Mutating a nanobody against a DUF4166 domain-containing protein from Ruegeria

Target sequence: MPLALQQLHSNTGHYAGRCDIVEGRGWLIRLALHLGRFPRSANDIPVQVRIDRDDDTWQWVRDFDGHMTRSMLTFDHGADCVRERLGWLTLWLEPVVEAERLLIHIRGLSILGLRCPVFLLPRSSTVEWQSETGDFCFDVSAKMPGLGVLIRYRGWLKPVHVQMDPD

Starting nanobody, numbered sequentially along the chain like the target: QVQLQESGGGLVQPGGSLRLSCAASGRTFSTYDMSWFRQAPGKEREFVAVAFGGGGGTFYADSVQGRFTVSRDDAKNTVYLQMNSLKPEDTAVYYCAITSPRGNIFNPDYWGQGTQVTVSA

Structure prediction before any mutation:
């Protein structure tokens, strides 16, 4: 697995970069995006990610040009996968390394504590890789069964050298 | 002046239950995250559970998932930790903590004094 992916997923830190965001189409998709408080379509916007850790528990704070999201992650030994809490959603995620890329599959979803049936699970097309210049790159997307693409984020991140933060 | 006061610790046999409470004073914390940490002898303090502000739900460390339940009563400015099926590994000093909505859950703004929980046969 490329160094950029190892560093981001194994260490705490602050990352900054740029991304594009494309909303899916259709009234049901737009309703879901509105209710889920997803960021709006935008080209070449700044993105920042702060990653903090306590043992096997992680916090990720993402800032898409002022649109903030926070998630908590841990490895769920009962489900044998990563469990992520993001807003009202709980996701069970399976990361898979293929060649020099990291793929992330959705194995389960819960909304406000209600478990989603398997046939209604969004299908993840999320891929992460290292660019030729050594940057962390991502292409995060999900498709809703029967409705098409929900949203897609594509961009890159670099580590931010933070002066010994007194905070 | 913000103060956090934990209560409910004690000695219990394996398989037993305890309920911890933490009352906050000095200001309203309904939008803040209220969390529990613990520190066993000779170990670093670790995250246990959080009750997010603004009705945002809960999150648990894997080691306590399914056995512990965190809850809050914003009218009383109080967070609770119901601990069931206790194990000797749960023996620790338990701390409540409060974090601003945009803060780092693992570096809280306010800490309580701690309450001892001992699980022994």
């Amino acid at each position: 697995m490329p160094l950029a992916l190892q560093q981001l997923h194994s260490n705490t830190g602050h990352y900054a970069g740029r991304c594009d965001i494309v909303e899916g189409r259709g009234w049901l998709i737009r309703l879901a995006l509105h209710l889920g408080r997803f960021p709006r379509s935008a080209n070449d916007i700044p993105v920042q990610v702060r990653i903090d850790r306590d043992d096997d528990t992680w916090q990720w704070v993402r800032d898409f040009d002022g649109h903030m999201t926070r998630s908590m992650l841990t490895f769920d030994h009962g489900a044998d996968c990563v469990r992520e809490r993001l807003g009202w959603l709980t996701l069970w995620l399976e990361p898979v390394v293929e060649a020099e890329r990291l793929l992330i599959h959705i194995r389960g979803l819960s909304i406000l504590g209600l478990r989603c049936p398997v046939f209604l699970l969004p299908r993840s097309s999320t891929v992460e890789w290292q660019s030729e210049t050594g940057d962390f790159c991502f292409d995060v997307s999900a498709k809703m069964p029967g409705l098409g693409v929900l949203i897609r984020y594509r961009g890159w991140l670099k580590p931010v050298h933070v002066q010994m933060d007194p905070d | 002046q913000v103060q956090l006061q934990e209560s409910g610790g004690g000695l219990v046999q394996p398989g037993g239950s305890l309920r911890l409470s933490c009352a906050a004073s000095g200001r309203t914390f309904s939008t803040y995250d209220m969390s529990w940490f613990r520190q066993a002898p000779g170990k670093e303090r670790e995250f246990v559970a959080v009750a997010f502000g603004g009705g945002g739900g809960t999150f648990y460390a894997d080691s306590v998932q399914g056995r512990f339940t965190v809850s809050r009563d914003d009218a009383k400015n109080t967070v609770y930790l119901q601990m069931n099926s206790l194990k000797p590994e749960d023996t620790a000093v338990y701390y409540c903590a409060i974090t601003s909505p945009r803060g780092n859950i693992f570096n809280p703004d306010y800490w309580g004094q701690g309450t001892q929980v001992t699980v022994s046969a």

All structures and changes in binding described here are computer predictions, not laboratory measurements.

The first mutant has aspartate in place of Gly57 in CDR2 and leucine in place of Gly103 in CDR3. Gly57 only grazes the target's Arg85, and Gly103 lies lightly against its Arg50, Gln59 and Arg70. The mutant underperforms badly in silico, and the starting design remains the running best. No binding arrangement is predicted with confidence. One of the glycines may provide clearance or a backbone shape that its replacement cannot, but the two effects are not separable.

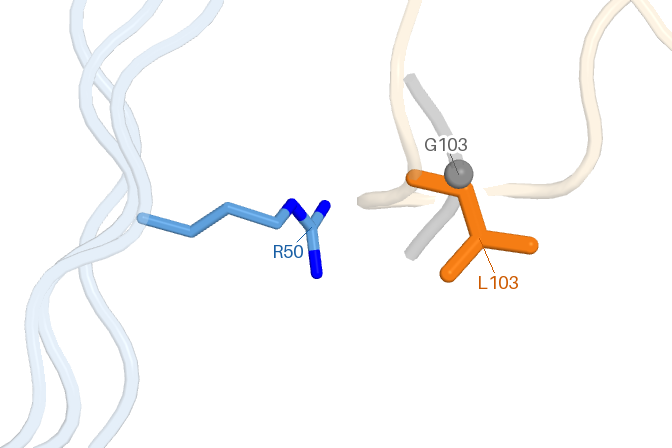
Leucine in place of Gly103 near the target's Arg50, with the mutant laid onto the earlier pose, the old side chain gray, the new one orange and target residues blue. Throughout, dashed lines are the polar contacts of just the one model drawn; the text counts only contacts that most of the models share.

Next comes proline in place of both Thr58 in CDR2 and Ser100 in CDR3. Thr58 makes a backbone hydrogen bond to the target's Arg85, while Ser100 has no lasting contact. Predicted affinity rises, and this becomes the running best. Pro58 keeps the bond to Arg85, and Pro100 stays clear of the target. Elsewhere, hydrogen bonds from the binder's Asp62 to the target's His77 and from the binder's Ile105 backbone to the target's Gln59 disappear. Proline restricts the backbone, so one or both mutations may hold a loop in a shape suited to binding.

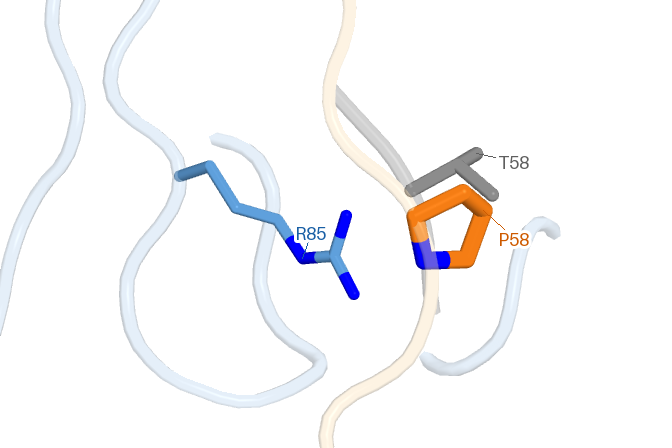
Proline in place of Thr58, beside the target's Arg85.

On this background, a mutant puts aspartate in place of Tyr32 in CDR1, and glycine in place of Arg102 and lysine in place of Asn107 in CDR3. Of the old residues only Arg102 engages the target steadily, with a backbone hydrogen bond to Arg50 and packing against Met68. The modelled interaction gets stronger, and all three mutations are carried forward. Gly102 merely brushes the target's Val61 and Met68, and Asp32 and Lys107 make no steady contact. The contacts do not explain the gain. Glycine may let CDR3 turn more easily, though either of the other mutations could be responsible.

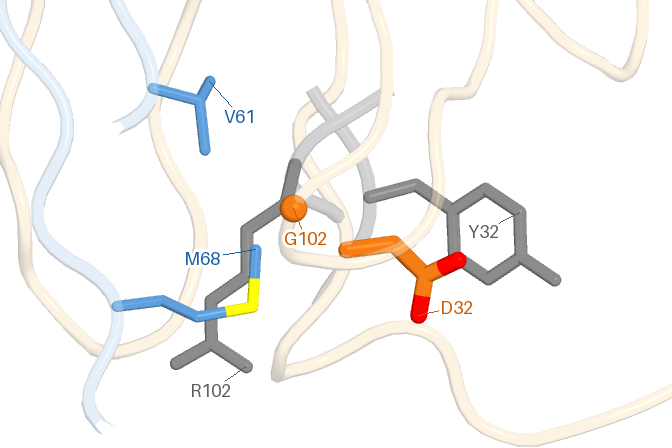
Glycine in place of Arg102 and aspartate in place of Tyr32, with the target's Val61 and Met68.

Arginine now goes in place of Gly103, which in the running best makes a backbone hydrogen bond to the target's Gln59. This mutant outperforms its parent in silico and takes over as the running best. Arg103 keeps the same bond and adds no steady side-chain contact. The position evidently has room for a long side chain. Longer-range attraction to acidic target residues might help, but no salt bridge supports that idea.

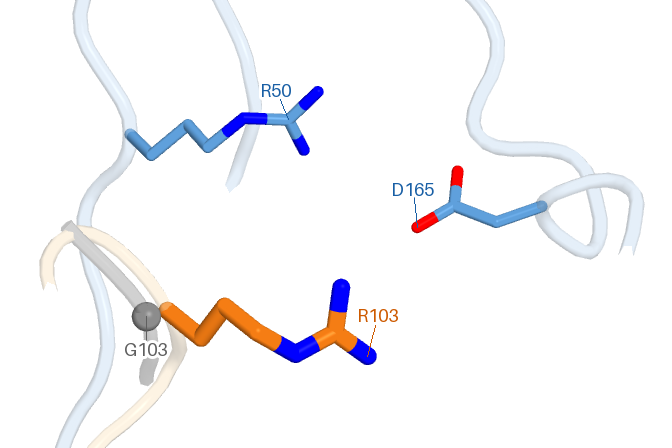
Arginine in place of Gly103, with the target's Arg50 and Asp165.

Two neighbors in CDR3 change together, with proline in place of Asn104 and phenylalanine in place of Ile105. Asn104 rests against the target's Asp52 and hydrogen bonds to it, and Ile105 packs against the target's Gln59. Predicted affinity falls steeply, so neither is kept. The complex has no reliable pose. Proline cannot donate a hydrogen bond and may bend the loop, while phenylalanine may be too bulky for the space at Gln59.

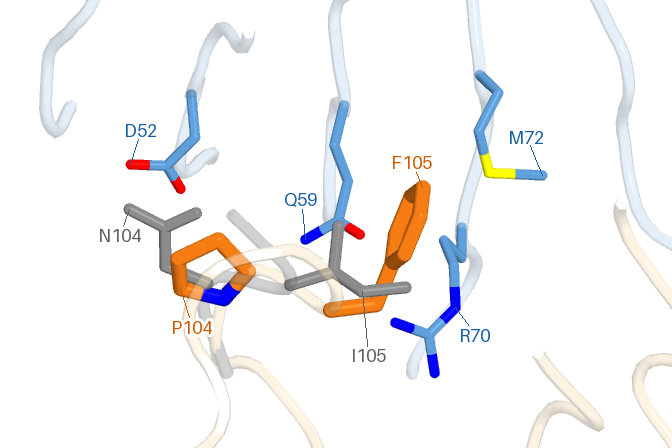
Proline in place of Asn104 and phenylalanine in place of Ile105, with the target's Asp52, Gln59, Arg70 and Met72.

Another mutant pairs alanine in place of Gly56 in CDR2 with histidine in place of Asn104. Gly56 makes a backbone hydrogen bond to the target's Arg85, and Asn104 bonds to its Asp52. The modelled interaction gets much weaker, and the running best stands. Again the binder cannot be placed with confidence. Even a methyl group could disturb a glycine-rich turn, and a histidine ring may not reproduce the bonding geometry of asparagine; either could account for the loss.

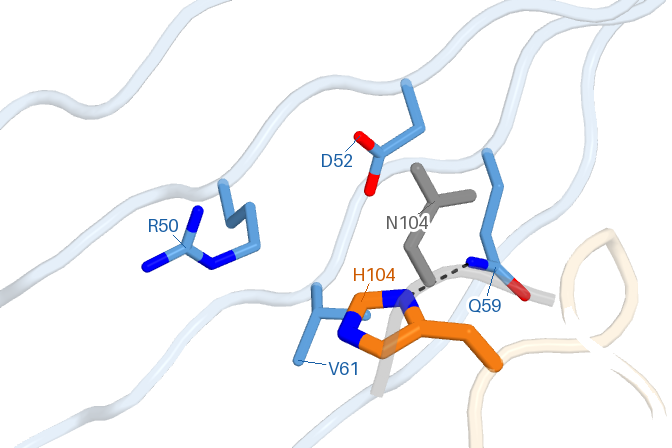
Histidine in place of Asn104, with the target's Arg50, Asp52, Gln59 and Val61.

Leucine in place of Asn104, made alone, swaps the amide that bonds to the target's Asp52 for a hydrocarbon of similar size. It underperforms in silico and is dropped. Leu104 packs against the target's Arg50 and Asp52 without the hydrogen bond. Around it, the binder's Lys107 gains a salt bridge to Asp52, and its Ile105 gains a backbone bond to Gln59 and packing on Met72. Meanwhile the binder's Phe52 loses contact with Arg70, and its Arg103 loses the bond to Gln59. Leucine apparently fits the space, but the rearranged contacts seem not to make up for a polar partner to Asp52.

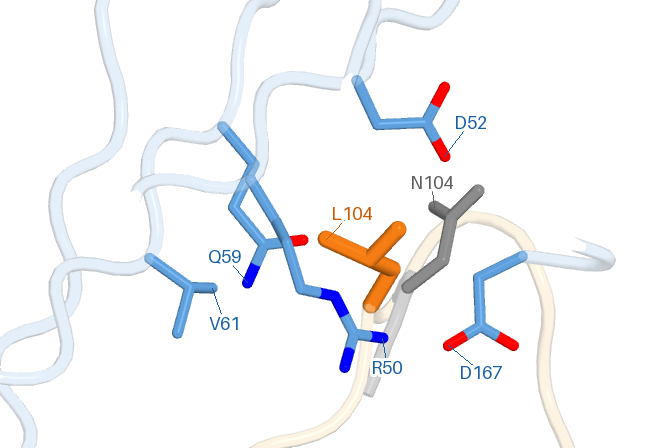
Leucine in place of Asn104, with the target's Arg50, Asp52, Gln59, Val61 and Asp167.

In CDR2, a mutant has leucine in place of Phe52 and arginine in place of Gly55. Phe52 lies against the target's Arg70 and Met72, and Gly55 makes a backbone hydrogen bond to its Trp88. Predicted affinity drops sharply, leaving the running best unchanged. Leu52 reaches Met72 but not Arg70, and Arg55 has no steady contact. The binder's Pro58 loses its packing on Trp88, and its Asp62 loses a salt bridge to Arg83, although its Phe47 and Phe59 pack more widely on the target's Thr57, Leu73 and Thr74. Losing the aromatic face against Arg70, reshaping the turn beside Trp88, or both may be the cause.

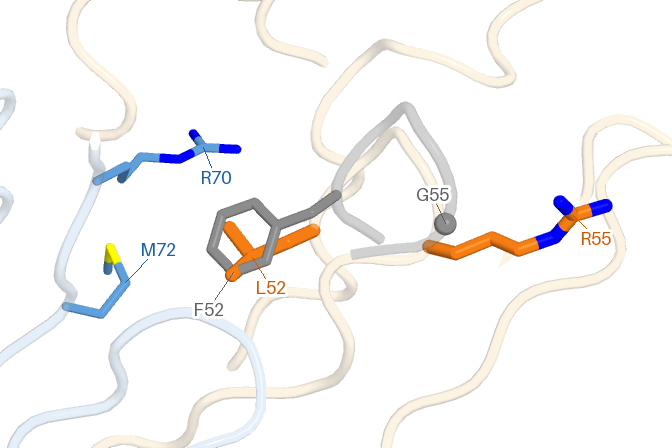
Leucine in place of Phe52 and arginine in place of Gly55, with the target's Arg70 and Met72.

Glutamate in place of Asn104 is the sole change in the following mutant, at the residue that hydrogen bonds to the target's Asp52. The modelled interaction is far weaker, and asparagine stays. No trustworthy pose emerges. A longer, negatively charged side chain would probably be repelled by Asp52, and it cannot donate the bond that the amide does.

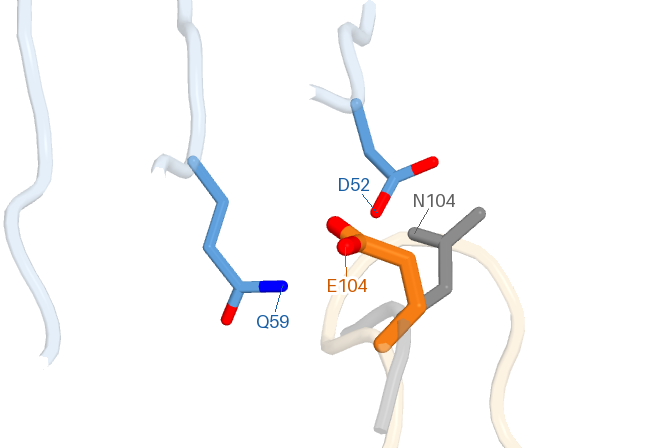
Glutamate in place of Asn104, laid onto the earlier pose, with the target's Asp52 and Gln59.

Tyrosine goes in place of Phe106, a CDR3 residue that nestles among the target's Asp52, Arg53, Asp54, Thr57, Trp58, Gln59 and Met72. The mutant underperforms by a wide margin in silico and is set aside. Its placement on the target is uncertain. Since the only difference is a hydroxyl group, the site probably fits the ring closely, with no room or bonding partner for an oxygen at its tip.

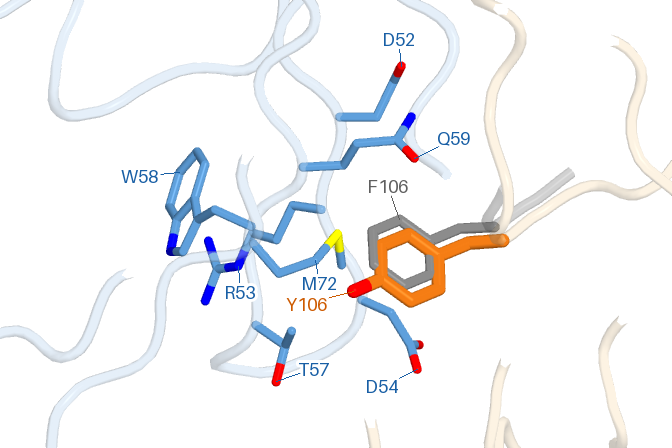
Tyrosine in place of Phe106, with the target's Asp52, Arg53, Asp54, Thr57, Trp58, Gln59 and Met72.

A triple mutant carries threonine in place of Gly54, phenylalanine in place of Gly56 and isoleucine in place of Phe106. Gly54 just skims the target's Arg37, Gly56 bonds through its backbone to Arg85, and Phe106 fills the site around Thr57 and Gln59. Predicted affinity falls a long way, and none of these is retained. There is no dependable pose to inspect. The CDR2 turn may not tolerate the added bulk, and branched isoleucine may be a poor substitute for a flat ring.

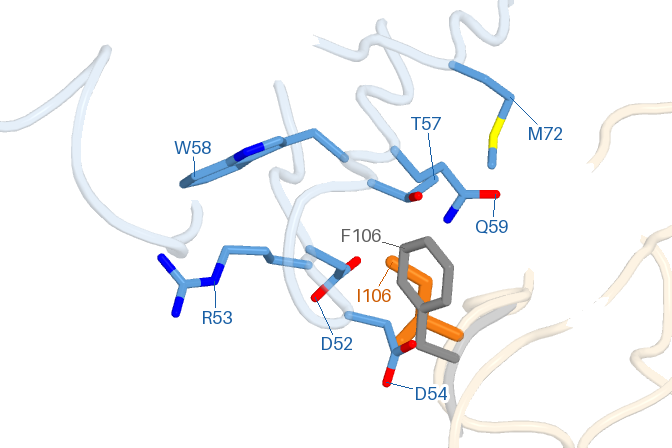
Isoleucine in place of Phe106, laid onto the earlier pose, with the target's Asp52, Arg53, Asp54, Thr57, Trp58, Gln59 and Met72.

Aspartate in place of Thr31 in CDR1 is combined with arginine in place of Asn104. Thr31 has no regular contact with the target, whereas Asn104 bonds to its Asp52. The modelled interaction weakens greatly, and the running best holds. The prediction settles on no convincing pose. Arginine complements Asp52 in charge but may be too long for a spot that suits asparagine, although an effect of Asp31 cannot be excluded.

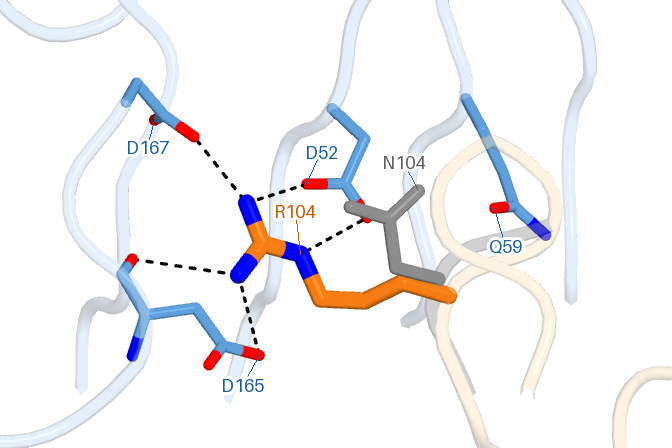
Arginine in place of Asn104, with the target's Asp52, Gln59, Asp165 and Asp167.

The next mutant has serine in place of Arg103 and glutamine in place of Phe106. Arg103 bonds through its backbone to the target's Gln59, and Phe106 packs into the site beside it. Predicted affinity is about level, and the running best is kept. The binder, however, docks differently: Ser103 lies against the target's Arg37, and Gln106 against its Gly66 and Met68. The result therefore reflects another binding arrangement and does not show that glutamine can fill the phenylalanine site.

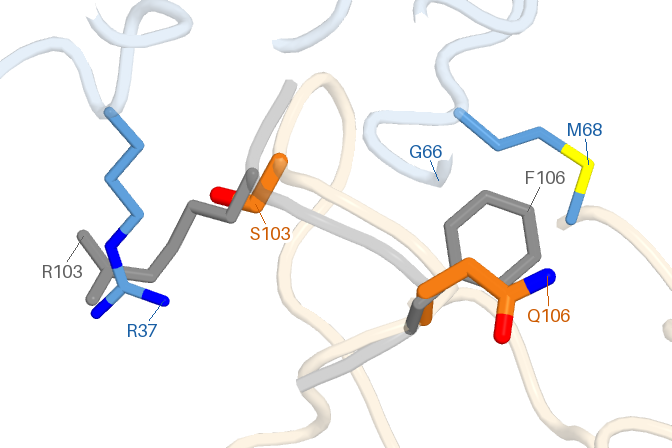
Serine in place of Arg103 and glutamine in place of Phe106, with the old binder laid onto the new pose and the target's Arg37, Gly66 and Met68 drawn.

Leucine in place of Pro58 comes together with isoleucine in place of Gly102. Pro58 makes a backbone bond to the target's Arg85 and packs against its Trp88, while Gly102 only brushes its Val61 and Met68. The pair underperforms heavily in silico and is discarded. Leu58 keeps the Arg85 bond but loses Trp88, and Ile102 gains a backbone bond to Arg50 and packing on Val61. The binder's Gly55 and Gly56 lose their bonds to Trp88 and Arg85, and its Asp62 trades the Arg83 salt bridge for a position near the like-charged Asp76. Added packing on the target's Thr57 and Thr74 does not compensate. This suggests that proline helps organize CDR2, though isoleucine could also be shifting the binder.

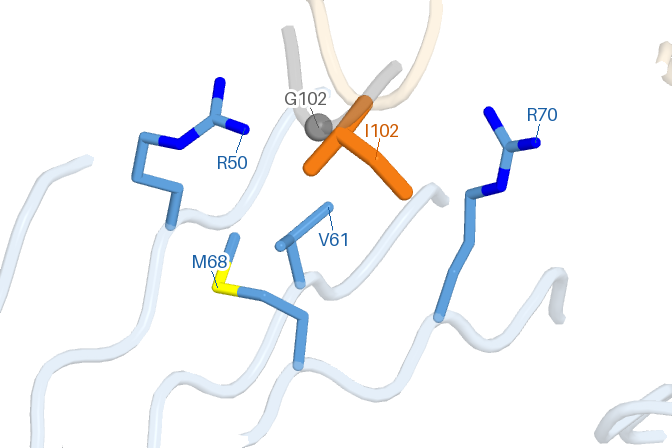
Isoleucine in place of Gly102, with the target's Arg50, Val61, Met68 and Arg70.

Glutamate in place of Asp33 in CDR1 is paired with leucine in place of Arg103. Asp33 forms a salt bridge with the target's Arg70, and Arg103 makes its backbone bond to the target's Gln59. Predicted affinity falls markedly, so both original residues stay. Yet both interactions survive, and the binder's Ile105 even gains packing on Met72. The contacts leave this loss unexplained. The longer acid may strain the salt bridge, or the positive charge at position 103 may matter.

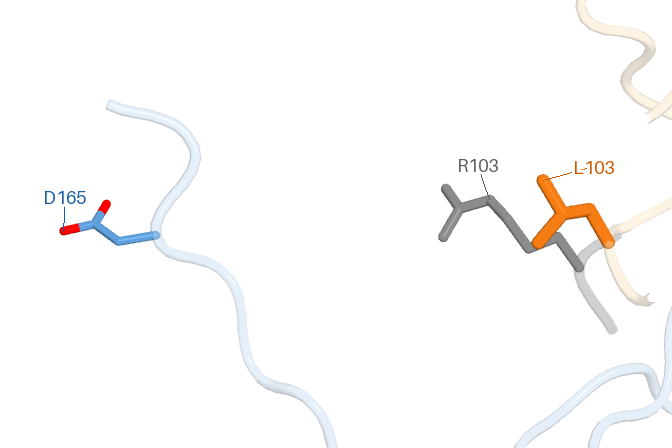
Leucine in place of Arg103, with the target's Asp165.

Methionine goes in place of Phe106, the ring that packs against the target's Asp52 to Asp54, Thr57 to Gln59, and Met72. The modelled interaction gets much weaker, and phenylalanine remains. No pose is predicted reliably. Hydrophobicity alone seems insufficient, probably because a flexible chain cannot fill the site as a rigid, flat ring does.

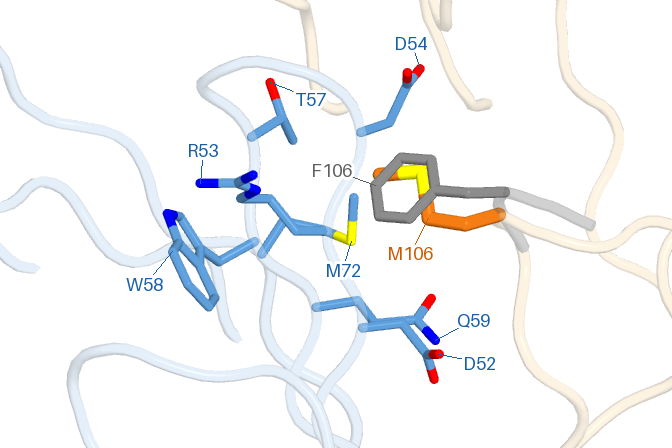
Methionine in place of Phe106, with the target's Asp52, Arg53, Asp54, Thr57, Trp58, Gln59 and Met72.

The best design overall is the fourth mutant, which carries Asp32, Pro58, Pro100, Gly102, Arg103 and Lys107. It far outperforms the starting nanobody in silico, and its interface is predicted with confidence.

Its sequence is: QVQLQESGGGLVQPGGSLRLSCAASGRTFSTDDMSWFRQAPGKEREFVAVAFGGGGGPFYADSVQGRFTVSRDDAKNTVYLQMNSLKPEDTAVYYCAITPPGRNIFKPDYWGQGTQVTVSA

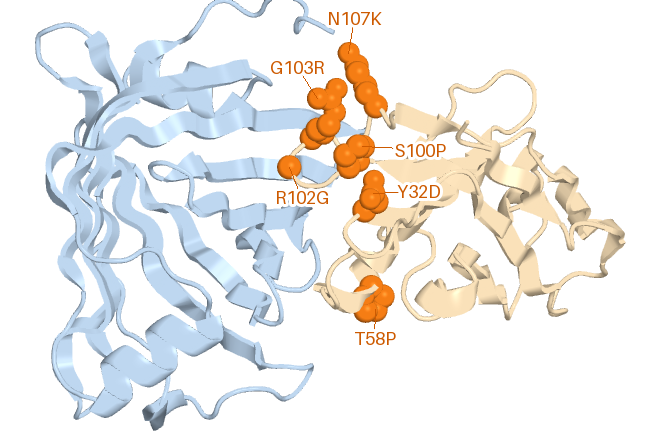
The final complex, with the target pale blue, the binder pale orange and the side chains that differ from the start as orange spheres.

The predictions favor a binder that covers the target's strands with CDR3 and reaches its Arg85 and Trp88 with CDR2. Single mutations give the clearest guidance. Binder position 106 wants phenylalanine, ahead of tyrosine or methionine, in the site lined by the target's Asp52 to Asp54, Thr57 to Gln59, and Met72. Position 104 wants a small, neutral hydrogen-bond donor for the target's Asp52, with asparagine ahead of leucine and far ahead of glutamate. Position 103 does better with arginine than with glycine, though its only steady contact is through the backbone.

With less certainty, because they changed only in combination, the predictions favor the binder's Asp33 and Phe52 against the target's Arg70, Ile105 against its Gln59, glycine at 102, and a glycine-rich CDR2 whose Gly55, Gly56 and Pro58 make backbone bonds to the target's Trp88 and Arg85. The binder's Phe47 on Asp54, Phe59 on Thr57, Met72 and Arg85, and Asp62 paired with Arg83 complete the modelled interface but are never varied. The changes to avoid are added bulk in the CDR2 turn, a negative or large side chain at position 104, and any replacement of the ring at position 106.